The target was the KTSC domain-containing protein from Fructobacillus fructosus.

Target sequence: MEWISMFSSNIDAAAFDDNDHSLYIRFKSGSVYQYPNTDKQIYHGLLNAGSKGSYHAAFIKNRTYIKIS

Starting nanobody, numbered sequentially along the chain: QVQLVETGGGLVQAGGSLRLSCVASGGTYRIIMEGWFRQAPGKERDFVAGINVGNGKTYYQDSVKGRFTISRDNAKNTVYLQMNSLKPEDTAVYYCKALASYDSDPNNQFDVWGRGTLVTVSS

Folding the sequences together gives this model.
Amino acid sequence: MEWISMFSSNIDAAAFDDNDHSLYIRFKSGSVYQYPNTDKQIYHGLLNAGSKGSYHAAFIKNRTYIKIS
Amino acid sequence: QVQLVETGGGLVQAGGSLRLSCVASGGTYRIIMEGWFRQAPGKERDFVAGINVGNGKTYYQDSVKGRFTISRDNAKNTVYLQMNSLKPEDTAVYYCKALASYDSDPNNQFDVWGRGTLVTVSS
């Protein structure tokens, strides 16, 4: 699983694990969230979004999550 | 199973307007978030606009803010994208997207995509 850094005021990096189909987001605060059962196109959409914060609020924030750290 | 069907695409001159519709059907579910993505030729699929169904809050990509408006008719299970002041760079296949869950298991969420509708903006 590879972490990709992002230009965002709040998000530090994201990763996708093909084995468990989870999106992982690390915030600049240091918190890490796992979003299980997430379509990989959601991860690609975040990588390619011009506004990472708006994308996150629209399609990631309201997902079921597990806070890892 | 949930299905999303987009309509309203077509050819329009720069400065013109189009209204896209996306009807959700199939099964017993709750839509949590809905929105629009687009894929221009040779580019990856990009976020355009989103709406939270529960509270009505909307989100926009900066390049469309002020020109595009997302709205939803909950009774018709339909989301709309009103596109005004269209530019050639808005040319793309527009995809409807939903995040949904079953009422009986709200923690078992799933993603669904529409097939897309082509919008061509000529200069």

All structures and effects described here were computed by structure prediction, and none was confirmed by experiment.

## Design 1

The edits Ile32Asn in CDR1 and Asn107Arg in CDR3 were together predicted to destabilize the complex. Both original residues lay at the margin of the interface, Ile32 grazing the target's Asn62 and Asn107 its Thr64. The variant could not be placed reliably, and such light contacts did not explain why. The starting nanobody remained the baseline.

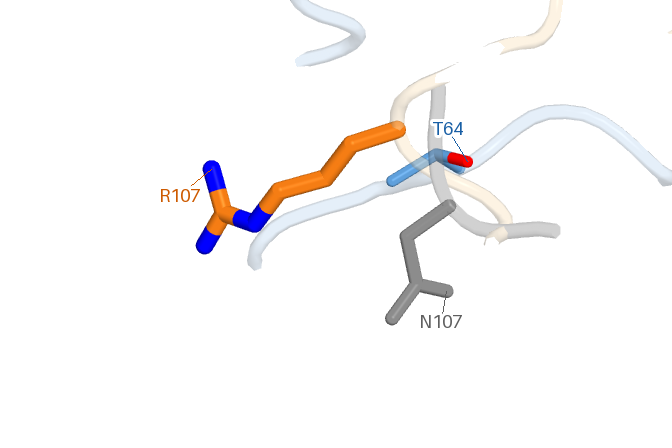
Asn107Arg is shown beside target Thr64, with the old side chain in gray, the new one in orange and the target in blue. Throughout, dashed lines are the polar contacts of just the one model drawn; the text goes by what most predictions agree on, which may be fewer bonds.

## Design 2

With Gln109Thr in CDR3, the modelled interaction got stronger. Glutamine had rested against the target's Arg63 and Thr64, hydrogen bonding to Thr64 and to the backbone at Asn62 and Thr64. Threonine gave up the Asn62 bond, kept the rest and added a bond to Thr64 from its own backbone. The shorter polar side chain may have allowed a closer main-chain approach. This design became the baseline.

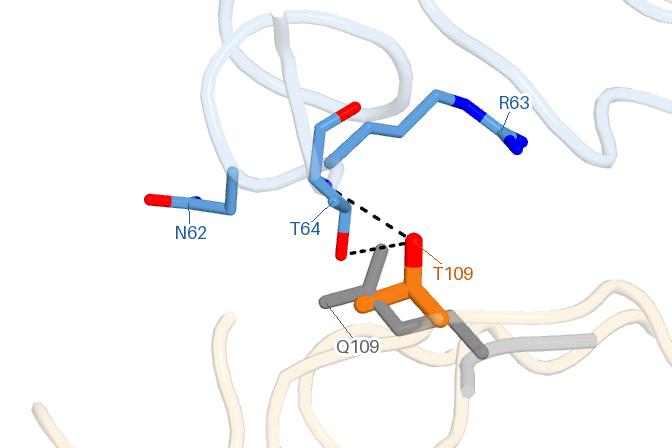
Gln109Thr is shown with target Asn62, Arg63 and Thr64.

## Design 3

Combining Gly50Lys in CDR2 with Leu99Glu in CDR3 was predicted to be strongly deleterious. The binder's Gly50 had just reached the target's Phe59, while Leu99 lay against its Asn62 and Arg63. Glutamate might seem a natural partner for arginine, but no dependable binding mode emerged. Either crowding at position 50 or loss of the leucine surface could have been responsible. Neither edit was kept.

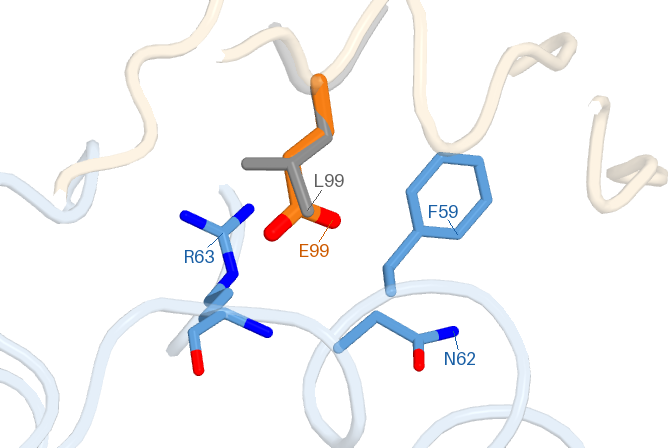
Leu99Glu is overlaid on the earlier design's pose, near target Phe59, Asn62 and Arg63.

## Design 4

Two CDR1 edits, Ile32Tyr and Met33Asn, improved the modelled interface. Tyrosine leaned on the target's Asn62, as isoleucine had. Asparagine preserved methionine's contact with target Ala58 and added a hydrogen bond to its backbone.

Elsewhere, binder Asn52 bonded to target Asn62, binder Tyr59 reached target Ser54, and binder Asp111 met target Ile42, although binder Phe47 lost touch with Ala58. The new polar contacts plausibly contributed, but neither edit could be credited separately. Both entered the baseline.

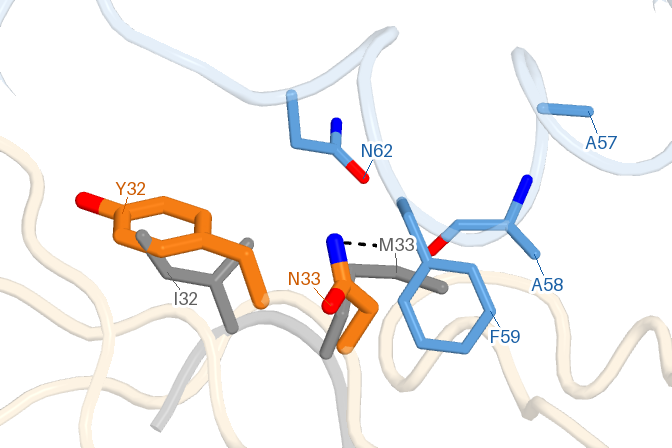
Met33Asn and Ile32Tyr are shown with target Ala57, Ala58, Phe59 and Asn62.

## Design 5

Gly35Val in CDR1, paired with Thr109His, was expected to hurt considerably. Gly35 had made only glancing contact with the target's Phe59, whereas Thr109 was hydrogen bonded to its Thr64. The variant's position on the target was uncertain. Both edits added bulk, and either might have obstructed a close fit. The baseline was unchanged.

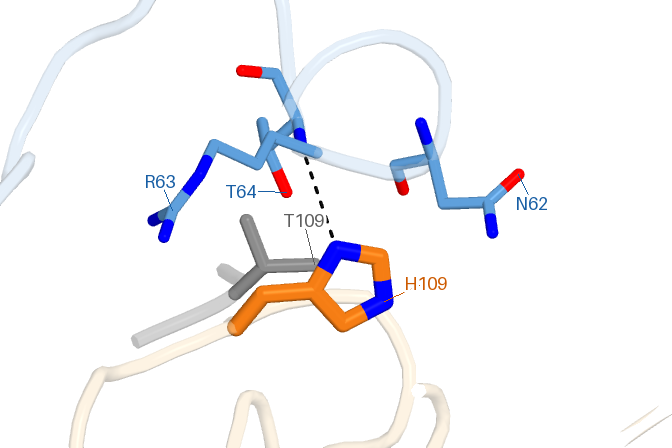
Thr109His is shown with target Asn62, Arg63 and Thr64.

## Design 6

Leu99Gln alone made the modelled interaction much weaker. Leucine had covered part of the target's Asn62 and Arg63, and with glutamine the complex had no well-defined arrangement. Arginine carries a nonpolar stretch beneath its charged tip, so a hydrocarbon neighbor may have suited it better than an amide that must shed water. Leu99 was retained.

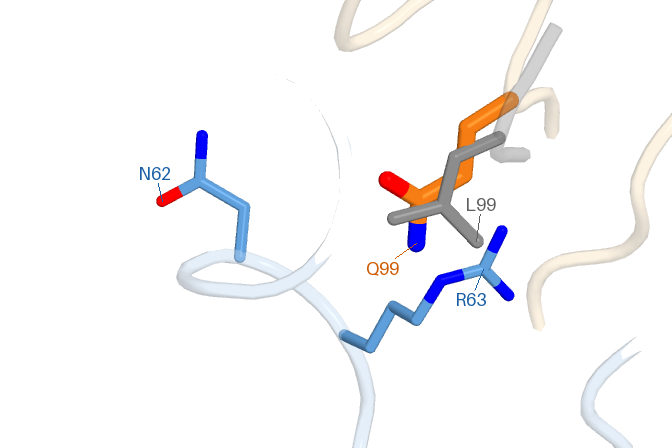
Leu99Gln is shown with target Asn62 and Arg63.

## Design 7

The single edit Thr109Tyr was predicted to destabilize the complex severely. Threonine had fitted against the target's Arg63 and Thr64, while the tyrosine variant could not be docked with confidence. Tyrosine also has a hydroxyl, but carries it at the end of a large, rigid ring, which probably could not reproduce the local hydrogen bonds. The edit was discarded.

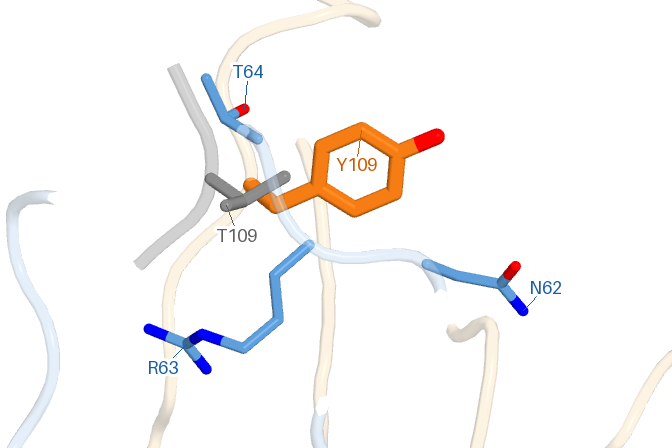
Thr109Tyr is shown with target Asn62, Arg63 and Thr64.

## Design 8

Thr109Gln, which restored the starting residue, was predicted to be beneficial. Glutamine still contacted the target's Arg63 and hydrogen bonded to Thr64. The bond from the backbone of residue 109 disappeared, but the backbone of binder Pro106 now bonded to Thr64. Binder Glu44 also gained contact with target Asn48, while binder Tyr32 and Leu99 left Asn62, and binder Lys97 left target Phe59.

This reversed the preference seen in Design 2. CDR1 had changed in the meantime, suggesting that the better residue at 109 depended on the rest of the interface. Gln109 joined Tyr32 and Asn33 in the baseline.

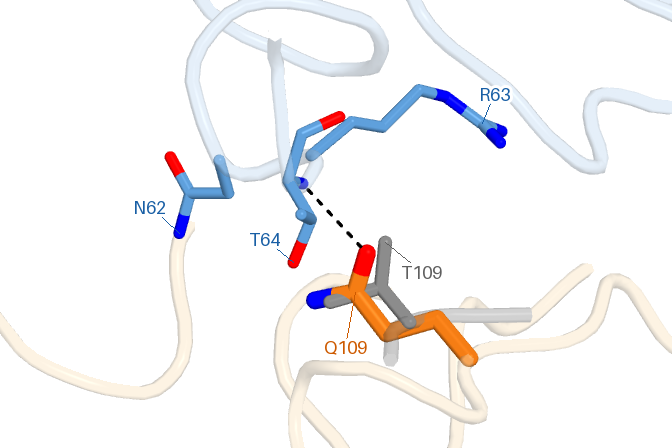
Thr109Gln is shown with target Asn62, Arg63 and Thr64.

## Design 9

After Asn33Val, the modelled interface deteriorated sharply. In this baseline, asparagine only skimmed the target's Ala58, Phe59 and Asn62. Valine pressed more fully against Phe59 and Asn62, binder Phe47 regained Ala58, and binder Gln61 bonded to the backbone of target Gly50. These added contacts did not account for the outcome, although a branched nonpolar group may have been poorly suited to a site near exposed backbone. Asn33 stayed.

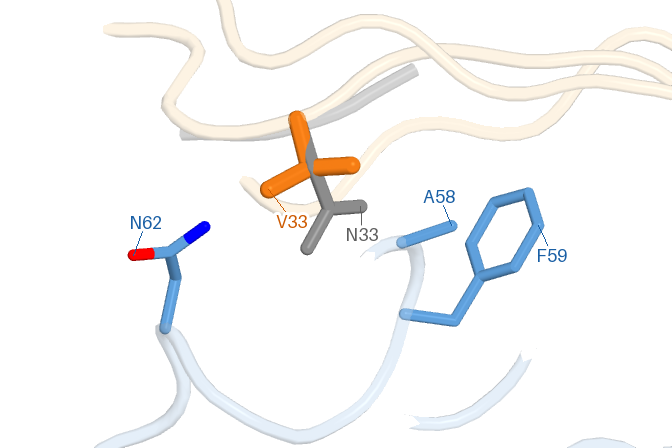
Asn33Val is shown with target Ala58, Phe59 and Asn62.

## Design 10

Shortening the amide side chain through Gln109Asn was expected to hurt substantially. Asparagine nevertheless kept glutamine's contacts with the target's Arg63 and Thr64, and added a backbone hydrogen bond to Thr64, much as threonine had.

The binder's Asn107 replaced Pro106 as a backbone partner of Thr64. Its Lys97 and Leu99 recovered their contacts with target Phe59 and Asn62, respectively, and its Glu44 lost target Asn48. These exchanges offered no clear explanation, nor did length alone, since the short threonine had been tolerated. The baseline kept Gln109.

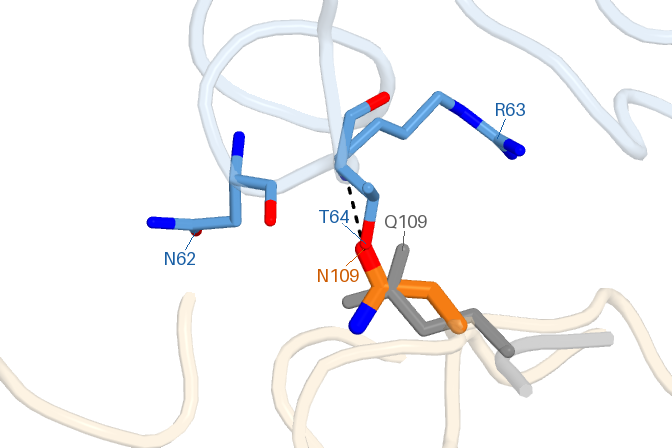
Gln109Asn is shown with target Asn62, Arg63 and Thr64.

## Design 11

The CDR2 edit Tyr59Asn weakened the modelled interaction. Tyrosine had lain across Ser54, Ala57 and Ala58 on a target helix. Asparagine touched Ser54 and Tyr55 but left both alanines, and made no hydrogen bond to the target in return. Binder Trp113 gained contact with target Asp39, while binder Glu44 lost Asn48. A polar amide was probably a poor match for this largely nonpolar surface, and the edit was dropped.

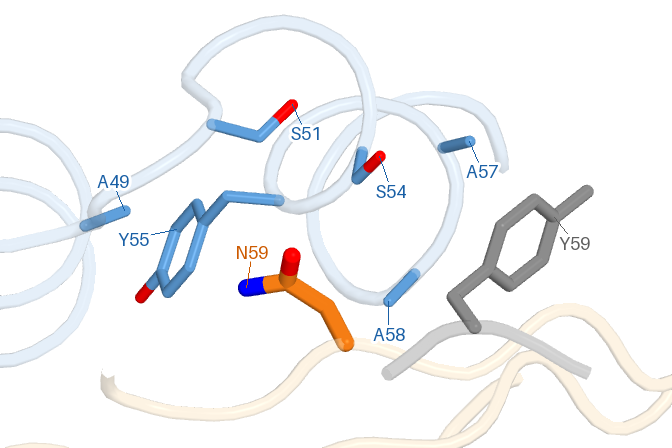
Tyr59Asn is shown with target Ala49, Ser51, Ser54, Tyr55, Ala57 and Ala58.

## Design 12

Gly50Phe together with Leu99Ile was predicted to be highly deleterious. The binder's glycine had brushed the target's Ala58 and Phe59, and its leucine had rested on Arg63. No trustworthy placement was found for the variant. A phenyl ring may have overfilled the space beside the helix, though isoleucine's different branching could also have mattered. The baseline stood.

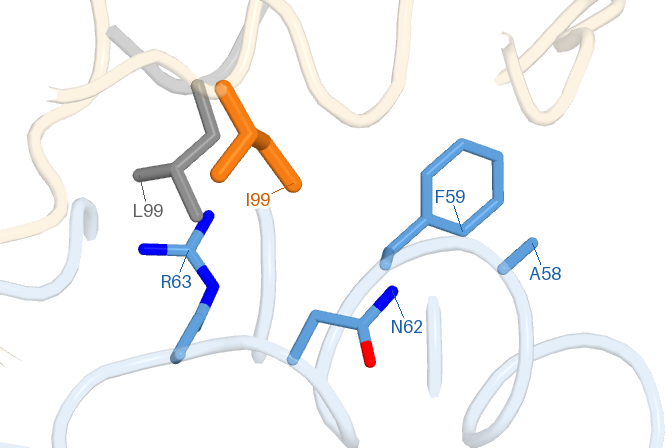
Leu99Ile is shown with target Ala58, Phe59, Asn62 and Arg63.

## Design 13

With Tyr59Val, the modelled interaction became much stronger. Valine kept tyrosine's contacts with target Ser54 and Ala58, gave up Ala57, and reached the aromatic residues Tyr55 and Phe59. Binder Asn33 now lay against target Phe59 and hydrogen bonded to its backbone, and binder Tyr32 returned to Asn62. Binder Phe37 and Glu44 lost their contacts with target Tyr55 and Asn48, respectively.

A compact hydrophobic group apparently let the helix settle more snugly. The result with the similarly small asparagine suggested that nonpolar character mattered as well as size. Val59 was carried into the baseline.

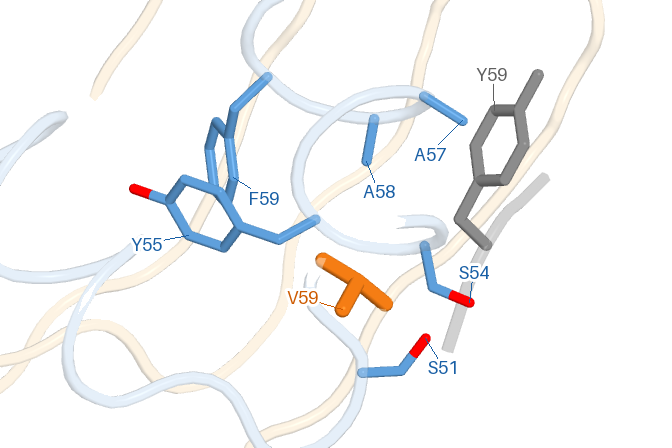
Tyr59Val is shown with target Ser51, Ser54, Tyr55, Ala57, Ala58 and Phe59.

## Design 14

The adjacent CDR2 edits Gly50Ile and Ile51His were predicted to destabilize the complex markedly. Where glycine had scarcely met the helix, Ile50 contacted target Tyr55, Ala58 and Phe59, exactly the residues that binder Val59 lost. His51 made no lasting target contact, whereas Ile51 had grazed Ala58.

Binder Asn52 and Asn55 gained hydrogen bonds to the backbone of target Ala58 and Ala57, respectively, and binder Lys57 touched Ala57. These gains evidently did not compensate. Ile50 may have displaced Val59 from the helix, but an effect of His51 could not be excluded. Both edits were rejected.

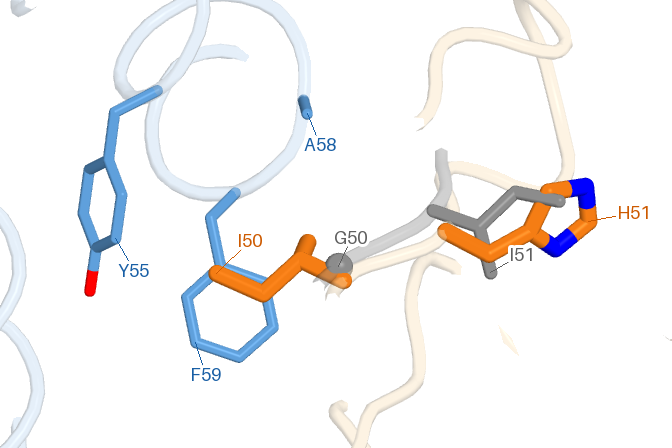
Gly50Ile and Ile51His are shown with target Tyr55, Ala58 and Phe59.

## Design 15

Asp111Gly in CDR3 caused the modelled interface to deteriorate greatly. Aspartate had formed a salt bridge with the target's Arg63 and a hydrogen bond to the backbone of its Asp39. The glycine variant had no reliable bound orientation. Those interactions presumably outweighed any repulsion between the neighboring aspartates, and glycine may also have loosened the loop. Asp111 remained in the baseline.

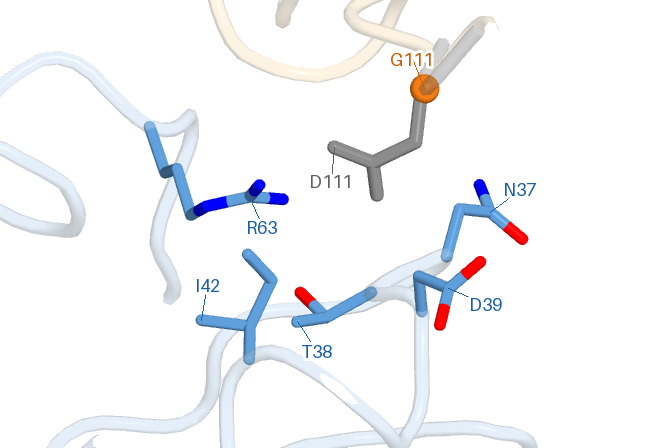
Asp111Gly is overlaid on the earlier design's pose, near target Asn37, Thr38, Asp39, Ile42 and Arg63.

## Design 16

Asn33Asp made the modelled interaction far weaker. Aspartate touched the target's Ala58 and Phe59 but lacked asparagine's hydrogen bond to the Phe59 backbone. Binder Tyr32 gained a backbone bond to target Asn62, and binder Leu99 regained contact with that residue. Although nearly identical in shape to asparagine, charged aspartate cannot donate a hydrogen bond to a carbonyl and is costly to bury, which probably explained the loss. The edit was not adopted.

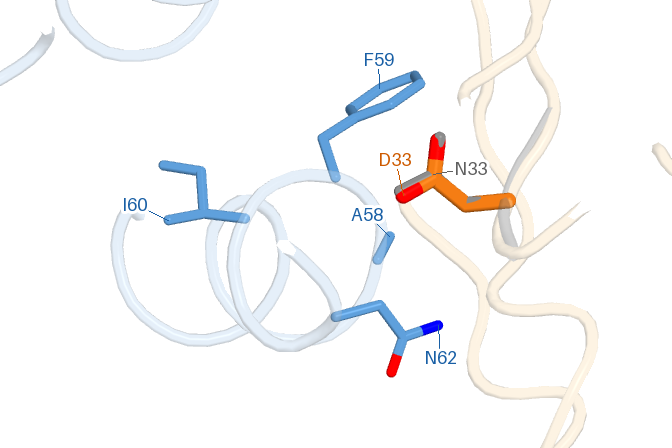
Asn33Asp is shown with target Ala58, Phe59, Ile60 and Asn62.

## The final design

Design 13 was the best overall, differing from the start by Ile32Tyr, Met33Asn and Tyr59Val. Its interface was modelled with confidence, and its predicted interaction was much stronger than that of the starting nanobody.

Final sequence: QVQLVETGGGLVQAGGSLRLSCVASGGTYRIYNEGWFRQAPGKERDFVAGINVGNGKTVYQDSVKGRFTISRDNAKNTVYLQMNSLKPEDTAVYYCKALASYDSDPNNQFDVWGRGTLVTVSS

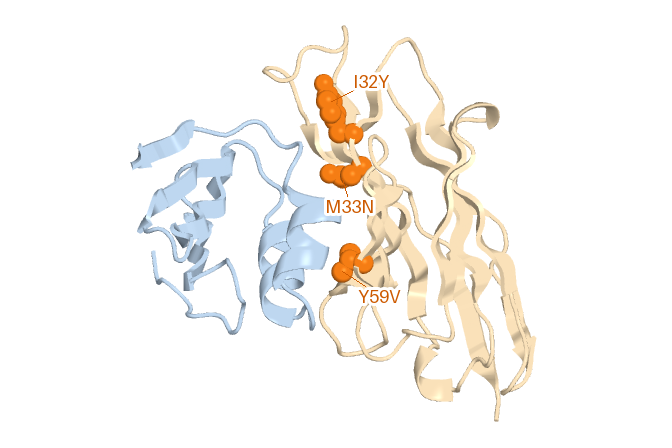
The whole final complex is shown with the target in pale blue, the binder in pale orange and the side chains that differ from the start as orange spheres.

## What the predictions favored

Against the target's helical patch of Tyr55, Ala58 and Phe59, the predictions favored a compact hydrophobic valine at binder position 59, with framework Phe37 and Phe47 also contacting the target's Phe59. At binder position 33 they favored a neutral hydrogen-bond donor, asparagine, over valine or aspartate. Its neighbor Tyr32 lay against target Asn62 but was never tested alone.

Along the target's loop from Asn62 to Thr64, the preferred binder residues were Leu99 for nonpolar contact with Arg63, Gln109 for hydrogen bonding, and Asp111 for bridging Arg63 and the backbone of target Asp39. Threonine also served at 109, depending on context, while asparagine and tyrosine did not.

The predictions argued against polar amides at binder positions 59 and 99 and against removing the carboxylate at 111. Every design that enlarged the binder's Gly35 or Gly50 also fared much worse, though always alongside another edit. Additional contacts alone were a poor guide, and side chains whose size and polarity matched the local target surface were generally favored.